The site on the UPF0200 protein MmarC7_0527 from Methanococcus maripaludis posed a mixed chemical problem. Arginines, with charged tips and long aliphatic stems, lay among nonpolar side chains and polar loops, so a binder had to accommodate charge, hydrogen bonding and hydrophobic packing on one surface.

Target sequence: MKLIGITGMPGSGKSAITKLAEKYKITVVSMGDVVRHETSKQGLILNPENVGNTAVKLRELHGKEAIAIPCLNYVNEKYNCEDFVIIEGIRSIYEVNYLKKHAKLDIIAIHSSPKTRFDRLSGRNREDDSNDWNTFVERDERELNFSIGNVIALSDYMVVNEGNYNDFIHDLENTLKNIIKAD

Starting design, a 69-residue minibinder: MTFEEALEELGKRAVKKAKAKGFKDVEAKPEHADVELEGDLFVVEFEIVSDNRQLFFEFKIDKDNKILN

Structure prediction before any mutation:
């Protein structure tokens, strides 16, 4: 089984991989799904408090590799017979290092410039959030502090989403097909 | 409401907002939502694509699974 990791800054268009995965019948697992799965296993309802407490417990148990350990366990338990599984929402170089040490993994980074990502997020009709550049920059800084910049810079493939959406989807699909053929 | 019911409602709101911006033939499925935890809130994001353009619609859900504006 080979893992295909998807990463990118907020607003880069990472969710496009989900539609492509449906086309190729590839299972997608997000890091967030793993935390919510762990929460449900404890018999807890899915709300921000219970999910947040679960995430804290996972960080206490596993340190900087926090979600990657239960993620790999979940994938191996449920999807062991699959040739490929897409892991969405990888944001930490420590999680990448854990997954590469214990499985075959290629990372696709999706890149868009800050201005383009800001314009996409500004399309929301929220009065305060969509037009505040400083709030947008603060969100990016939080992601960079979790080392998403290292994950992007050290990725195996880079797909740019800075112009025509159909061109982006074509490039992403070709990248995915190349990974599948090379395995 | 449940988390799943909240996601379904948010998908409907995202489609409505996209249509108000002139997007046509759009959908927003709960399984395609990006859900992140930020502090005490779920931050839910839908990507809406039409005519080679894309926009993101972001929503927040509080600790009681109540949709915030």
């Amino acid at each position: 089984m080979k893992l295909i990791g998807i990463t990118g800054m907020p607003g880069s268009g990472k969710s496009a991989i989900t539609k492509l995965a449906e086309k190729y019948k590839i299972t997608v697992v997000s890091m967030g799904d793993v935390v919510r799965h762990e929460t449900s296993k404890q018999g807890l309802i899915l709300n921000p408090e219970n999910v947040g407490n679960t995430a804290v417990k996972l960080r206490e148990l596993h340190g900087k590799e926090a979600i990657a350990i239960p993620c790999l366990n979940y994938v191996n338990e449920k999807y062991n017979c699959e040739d490929f599984v897409i892991i969405e929402g990888i944001r930490s170089i420590y999680e990448v290092n854990y997954l590469k040490k214990h499985a075959k993994l290629d990372i696709i980074a999706i890149h868009s410039s800050p201005k383009t990502r800001f314009d996409r997020l500004s399309g929301r009709n929220r009065e305060d959030d969509s037009n505040d550049w400083n709030t947008f920059v603060e969100r990016d800084e939080r992601e960079l502090n979790f080392s998403i910049g290292n994950v992007i810079a050290l990725s195996d493939y880079m797909v740019v989403n800075e112009g025509n959406y159909n061109d982006f989807i074509h490039d992403l699909e070709n990248t995915l097909k190349n990974i599948i053929k090379a395995d | 409401m449940t988390f799943e019911e909240a996601l379904e409602e948010l998908g409907k709101r995202a489609v409505k907002k996209a249509k108000a911006k002139g997007f046509k033939d759009v959908e927003a499925k709960p399984e395609h939502a990006d859900v992140e935890l930020e502090g005490d809130l779920f931050v839910v994001e839908f990507e809406i694509v039409s005519d080679n353009r894309q926009l993101f619609f972001e929503f927040k859900i509080d600790k009681d699974n109540k949709i915030l504006n």

All structures and outcomes here came from computation, and no affinity was measured. Each mutant was built on the working design, the best one up to that point, and compared with it. Substitutions always refer to the binder.

With Phe42Leu/Glu45Arg, binding was predicted to be disfavoured. Phe42, on the binder's second strand, had rested against target Asn47, Pro48 and Val51, whereas leucine reached only Pro48. Arg45, on the same strand, put a positive charge near target Arg139, which the glutamate had only grazed. Either change could have been responsible.

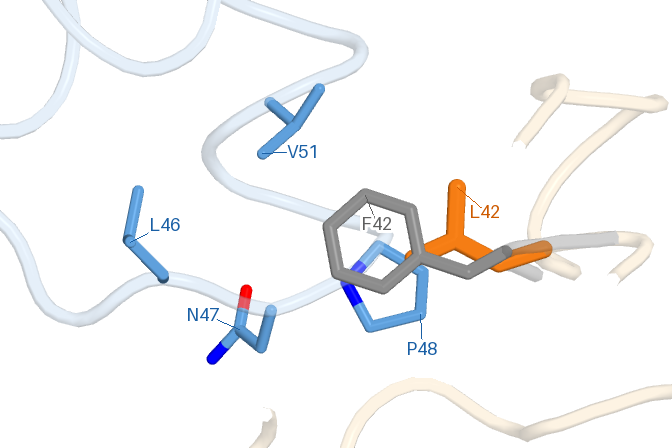
Phe42Leu beside target Asn47, Pro48 and Val51, with the old side chain in gray, the new one in orange and target residues in blue. Each close-up shows one of several predicted models, with close polar atoms joined by dashes; the discussion ignores those that don't recur across predictions.

Leu37Val/Lys60Glu appeared in the model to leave binding about the same. On the first strand, residue 37 traded target Pro48 for Val51, remaining on the same nonpolar patch. Residue 60, on the third strand, had no consistent contact with either charge. The pair was not kept.

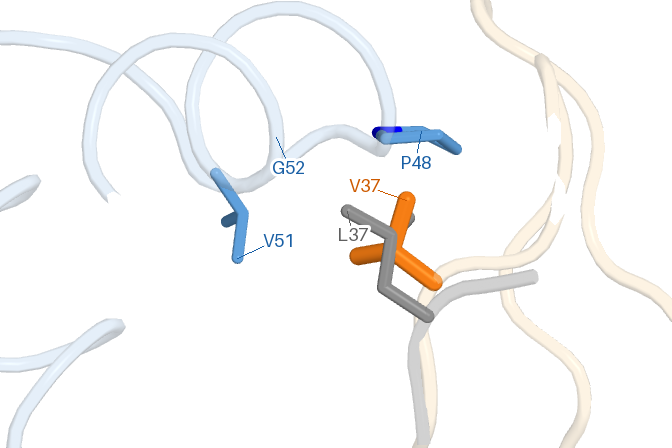
Leu37Val with target Pro48, Val51 and Gly52.

Given Asn65Leu, the mutant was expected to roughly equal the working design. This loop residue gave up its hydrogen bond to the backbone of target Leu46 but still lay against Asn47. Binder Phe42 gained contact with target Leu46, while binder Glu38 lost its salt bridge to target Arg139. These shifts may have cancelled, and asparagine stayed.

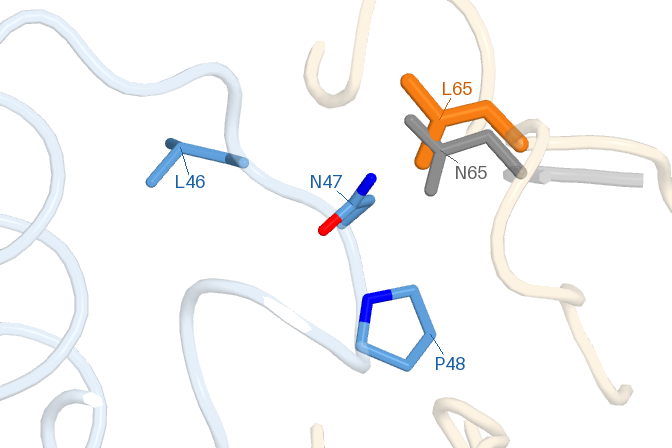
Asn65Leu with target Leu46, Asn47 and Pro48.

Once Phe42Leu/Val49Leu was introduced, the predicted interaction weakened sharply. The model could not place the binder reliably, so no new contacts could be read. The substitutions removed the ring from the target's Pro48 patch and enlarged the second-strand side chain facing target Tyr165, and their effects could not be separated.

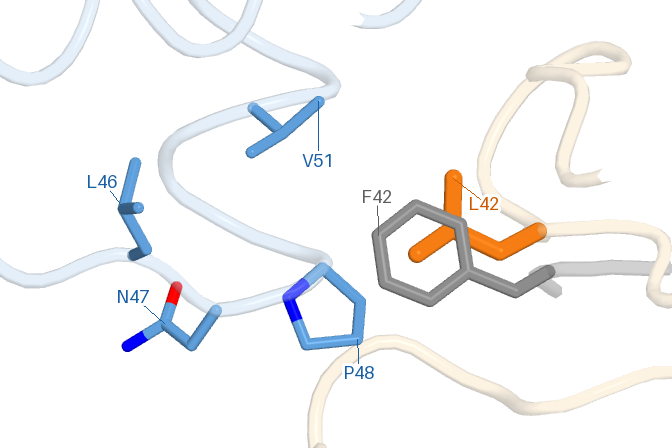
Phe42Leu with target Leu46, Asn47, Pro48 and Val51.

Glu38Leu made no real difference to computed binding and was set aside. The first-strand glutamate had formed a salt bridge with target Arg139, and leucine lay against target Arg142 instead. Arginine offers nonpolar surface as well as charge, which may explain the even exchange.

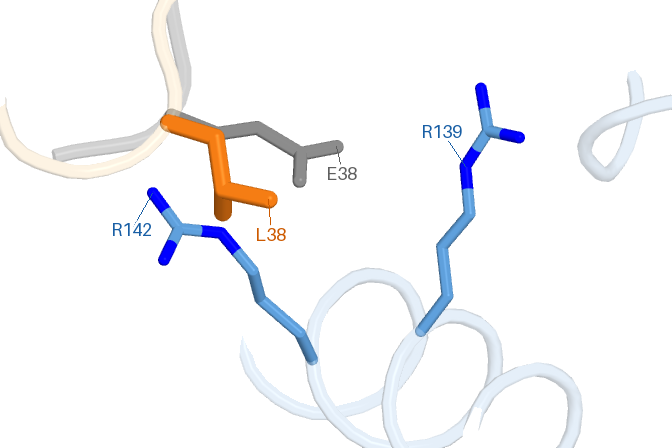
Glu38Leu with target Arg139 and Arg142.

Against the target, the Glu47Pro mutant was predicted to perform on par with the working design. Proline, on the second strand, could not keep the glutamate's hydrogen bond to target Ser15 and only brushed that residue. New contacts elsewhere, including a backbone hydrogen bond between binder Asn52 and target Tyr165, may have compensated. Glu47 was retained.

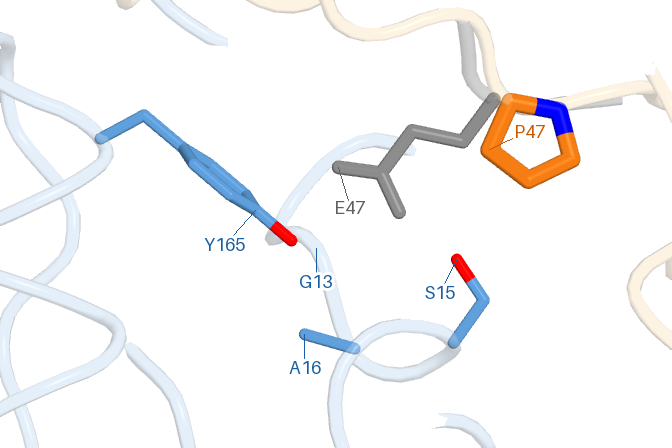
Glu47Pro with target Gly13, Ser15 and Ala16.

Under Phe42Trp, the modelled interaction was disfavoured. The larger ring still covered target Pro48 and Val51 but lost Asn47. Binder Val35 also parted from target Arg36, and binder Glu38 from target Arg139. The extra bulk may have shifted the neighbouring strand, suggesting that aromatic character alone was insufficient.

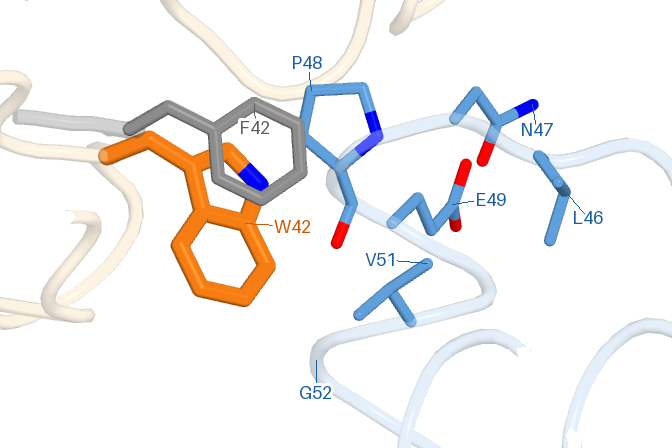
Phe42Trp with target Asn47, Pro48 and Val51.

Leu10Ala/Glu45Lys appeared to enhance binding in the model and became the working design. Residue 10, in the binder's first helix, had no lasting target contact before or after. Lys45 lay against target Leu121, which the glutamate had scarcely reached, although it also brought like charge near target Arg139. Packing by the lysine's aliphatic stem was a plausible benefit, but an indirect effect of Ala10 could not be excluded.

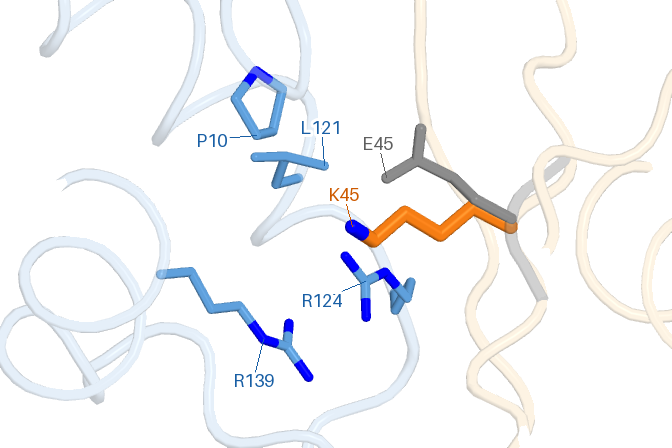
Glu45Lys with target Leu121, Arg124 and Arg139.

Given Leu55Tyr, the mutant was expected to surpass the working design, and it was carried forward. This third-strand position moved from target Arg120 to Arg124, whose side chain can lie well against an aromatic ring. Binder Asn52 gained hydrogen bonds to target Asn164 and the Tyr165 backbone, while others were lost, including that from binder Glu47 to target Ser15. The benefit may have come from this wider resettling as much as from the ring.

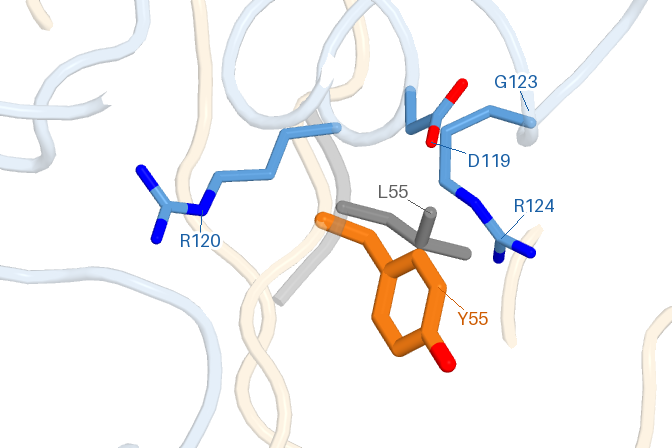
Leu55Tyr with target Arg120, Gly123 and Arg124.

When Asn65Leu was introduced on this background, the predicted interaction strengthened, and the substitution was kept. Asn65 had by now lost its packing on target Asn47, holding only the hydrogen bond to the Leu46 backbone. Leucine gave up that bond and restored the packing, and binder Phe42 again reached target Leu46. Having less to lose may explain why a previously neutral substitution now helped.

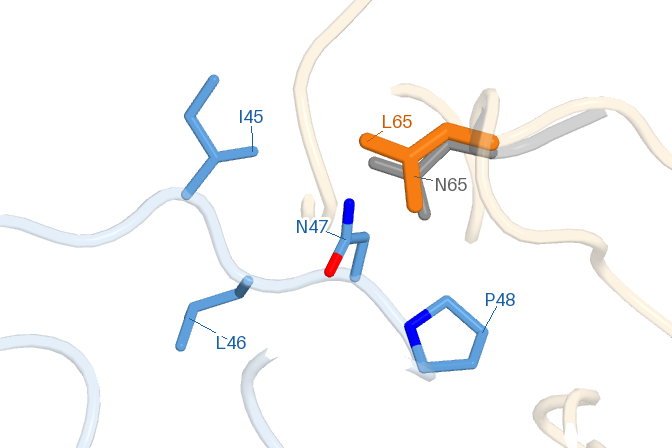
Asn65Leu with target Ile45, Leu46 and Asn47.

The computed consequence of Val49Arg was a loss of binding. Arginine kept the valine's contact with target Tyr165 and added a hydrogen bond to target Asn166, so the contacts did not explain the decline. Replacing a compact, strand-favouring residue with a long, flexible one may have carried a cost.

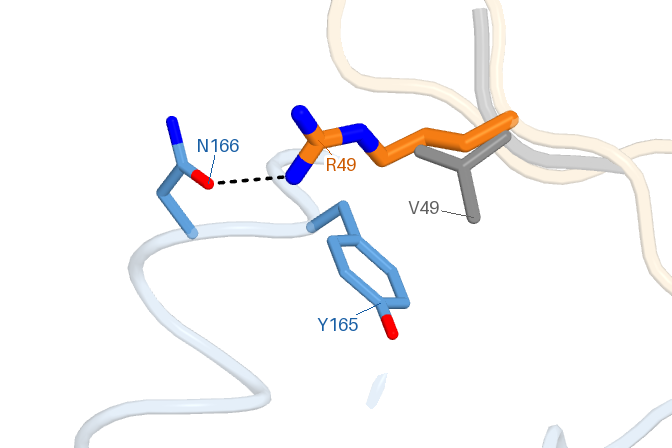
Val49Arg with target Tyr165 and Asn166.

The Phe23Glu/Phe42Tyr mutant was predicted to perform far worse than the working design, and it yielded no trustworthy binding arrangement. Phe23, in a binder loop, had lain against target Arg124, and Phe42 had spanned target Leu46, Asn47, Pro48 and Val51. Losing the first ring or adding a hydroxyl to the second could have disrupted packing, but neither was tested alone.

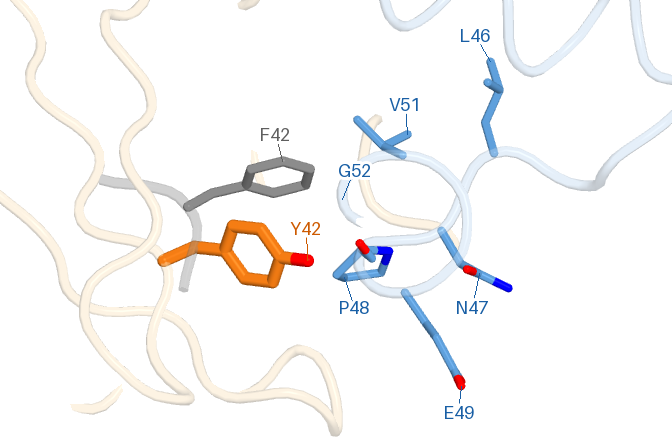
Phe42Tyr with target Leu46, Asn47, Pro48 and Val51.

With Asn52Asp, predicted binding was essentially unaffected. In the loop between the second and third strands, aspartate preserved the packing along target Asn164, Tyr165 and Asn166 and most of the hydrogen bonding, losing the bond to Asn164. The similar shape apparently sufficed despite the added charge.

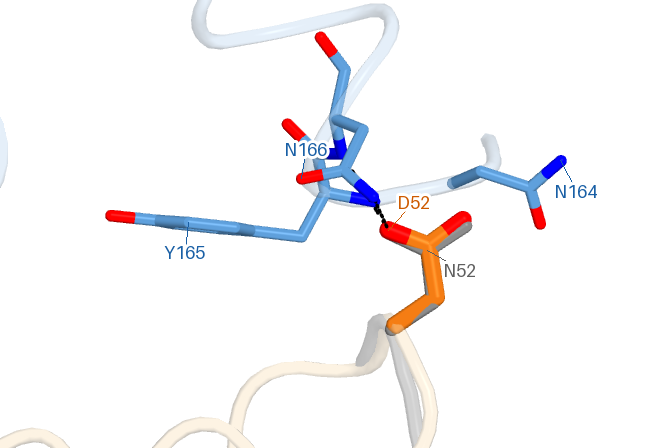
Asn52Asp with target Asn164, Tyr165 and Asn166.

Asn52Ser likewise appeared to leave modelled binding about the same. Serine kept only the backbone-to-backbone hydrogen bond with target Tyr165, while binder Glu47 and Gln54 regained bonds to target Ser15 and Arg120, respectively. The asparagine side chain's network therefore seemed replaceable, although Asn52 stayed in the working design.

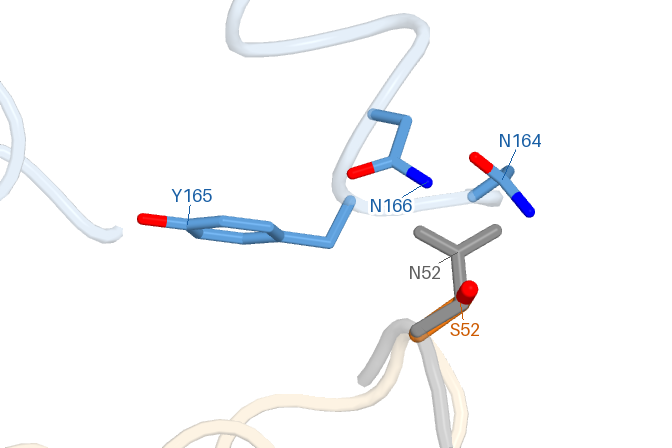
Asn52Ser with target Asn164, Tyr165 and Asn166.

Given Phe42Thr, the mutant was expected to fall far short of the working design. The small, polar threonine made no sustained contact with the target patch from Leu46 to Val51 that the ring had covered. The salt bridge between binder Glu36 and target Arg91 also disappeared. As a lone substitution, this was strong evidence that the ring anchored the modelled interface.

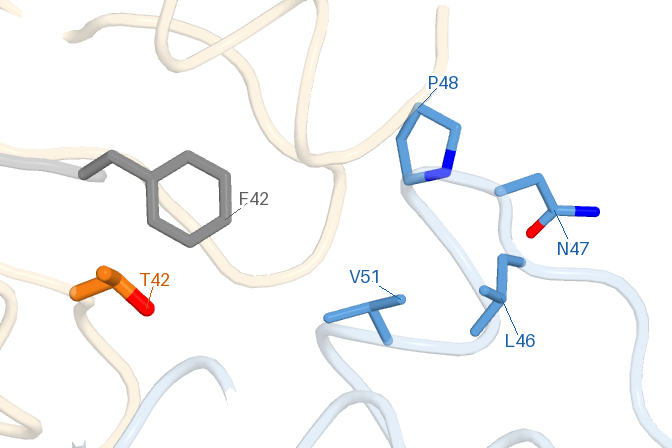
Phe42Thr with target Leu46, Asn47, Pro48 and Val51.

Once Leu41Met was introduced, the predicted interaction persisted much as before. Both side chains at this second-strand position only skimmed target Pro48, so exchanging them probably altered little at the interface. Leucine was retained.

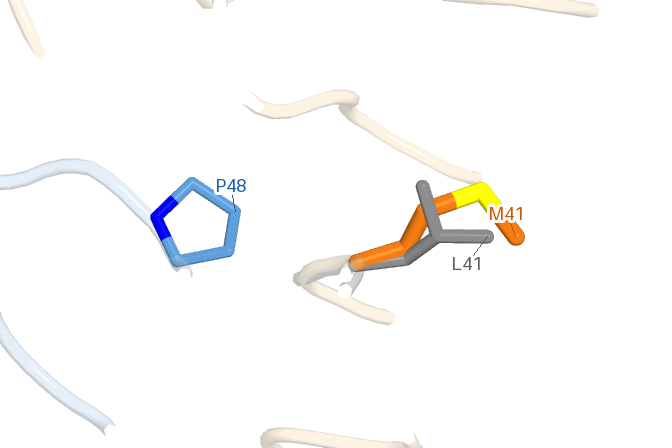
Leu41Met with target Pro48.

Lys45Phe brought no clear difference in computed binding and was not adopted. Phenylalanine kept the contact with target Leu121 and removed the like charge near target Arg139. The tie suggested that positive charge was unnecessary here and that either a ring or an aliphatic stem could supply the packing.

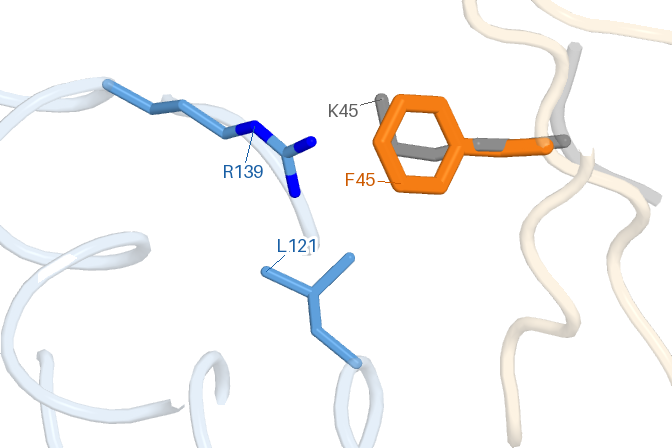
Lys45Phe with target Leu121 and Arg139.

The best design overall carried Leu10Ala/Glu45Lys/Leu55Tyr/Asn65Leu. It was predicted to bind far better than the starting design, with a confidently modelled interface in which binder Tyr55 had settled against target Gly123.

Final design: MTFEEALEEAGKRAVKKAKAKGFKDVEAKPEHADVELEGDLFVVKFEIVSDNRQYFFEFKIDKDLKILN

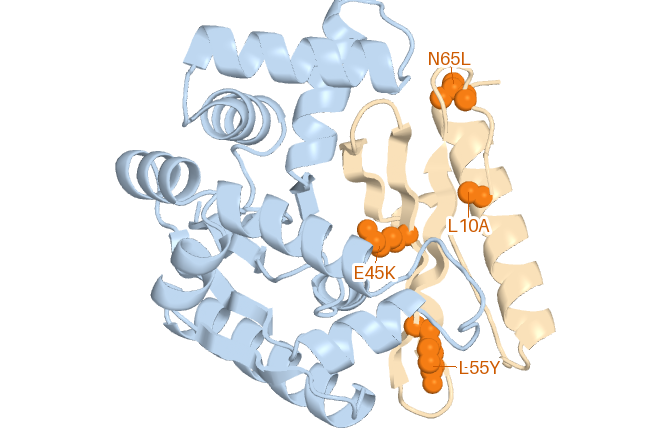
The whole final complex, with the target in pale blue, the binder in pale orange and side chains that differ from the start as orange spheres.

The predictions most clearly favoured phenylalanine at binder position 42, covering target Leu46, Asn47, Pro48 and Val51. Leucine at 65 helped beside this patch, though only on the later background. Elsewhere they favoured tyrosine at 55 near target Gly123 and Arg124, compact valine at 49 against target Tyr165, and, less certainly, a side chain at 45 able to pack on target Leu121. Binder Phe56 on target Gly11, Arg120 and Leu121, and the salt bridges from binder Glu36 to target Arg91 and binder Glu58 to target Arg139, were present in both starting and final models but were never tested by substitution. Positions 37, 38, 41, 47, 52 and 60 tolerated the alternatives tried.

The changes to avoid, on these predictions, were arginine at 49 and replacing Phe42: threonine and tryptophan each did worse alone, and leucine and tyrosine appeared only in poorer double mutants. Overall, the models favoured well-fitted packing on this target more consistently than additional hydrogen bonds.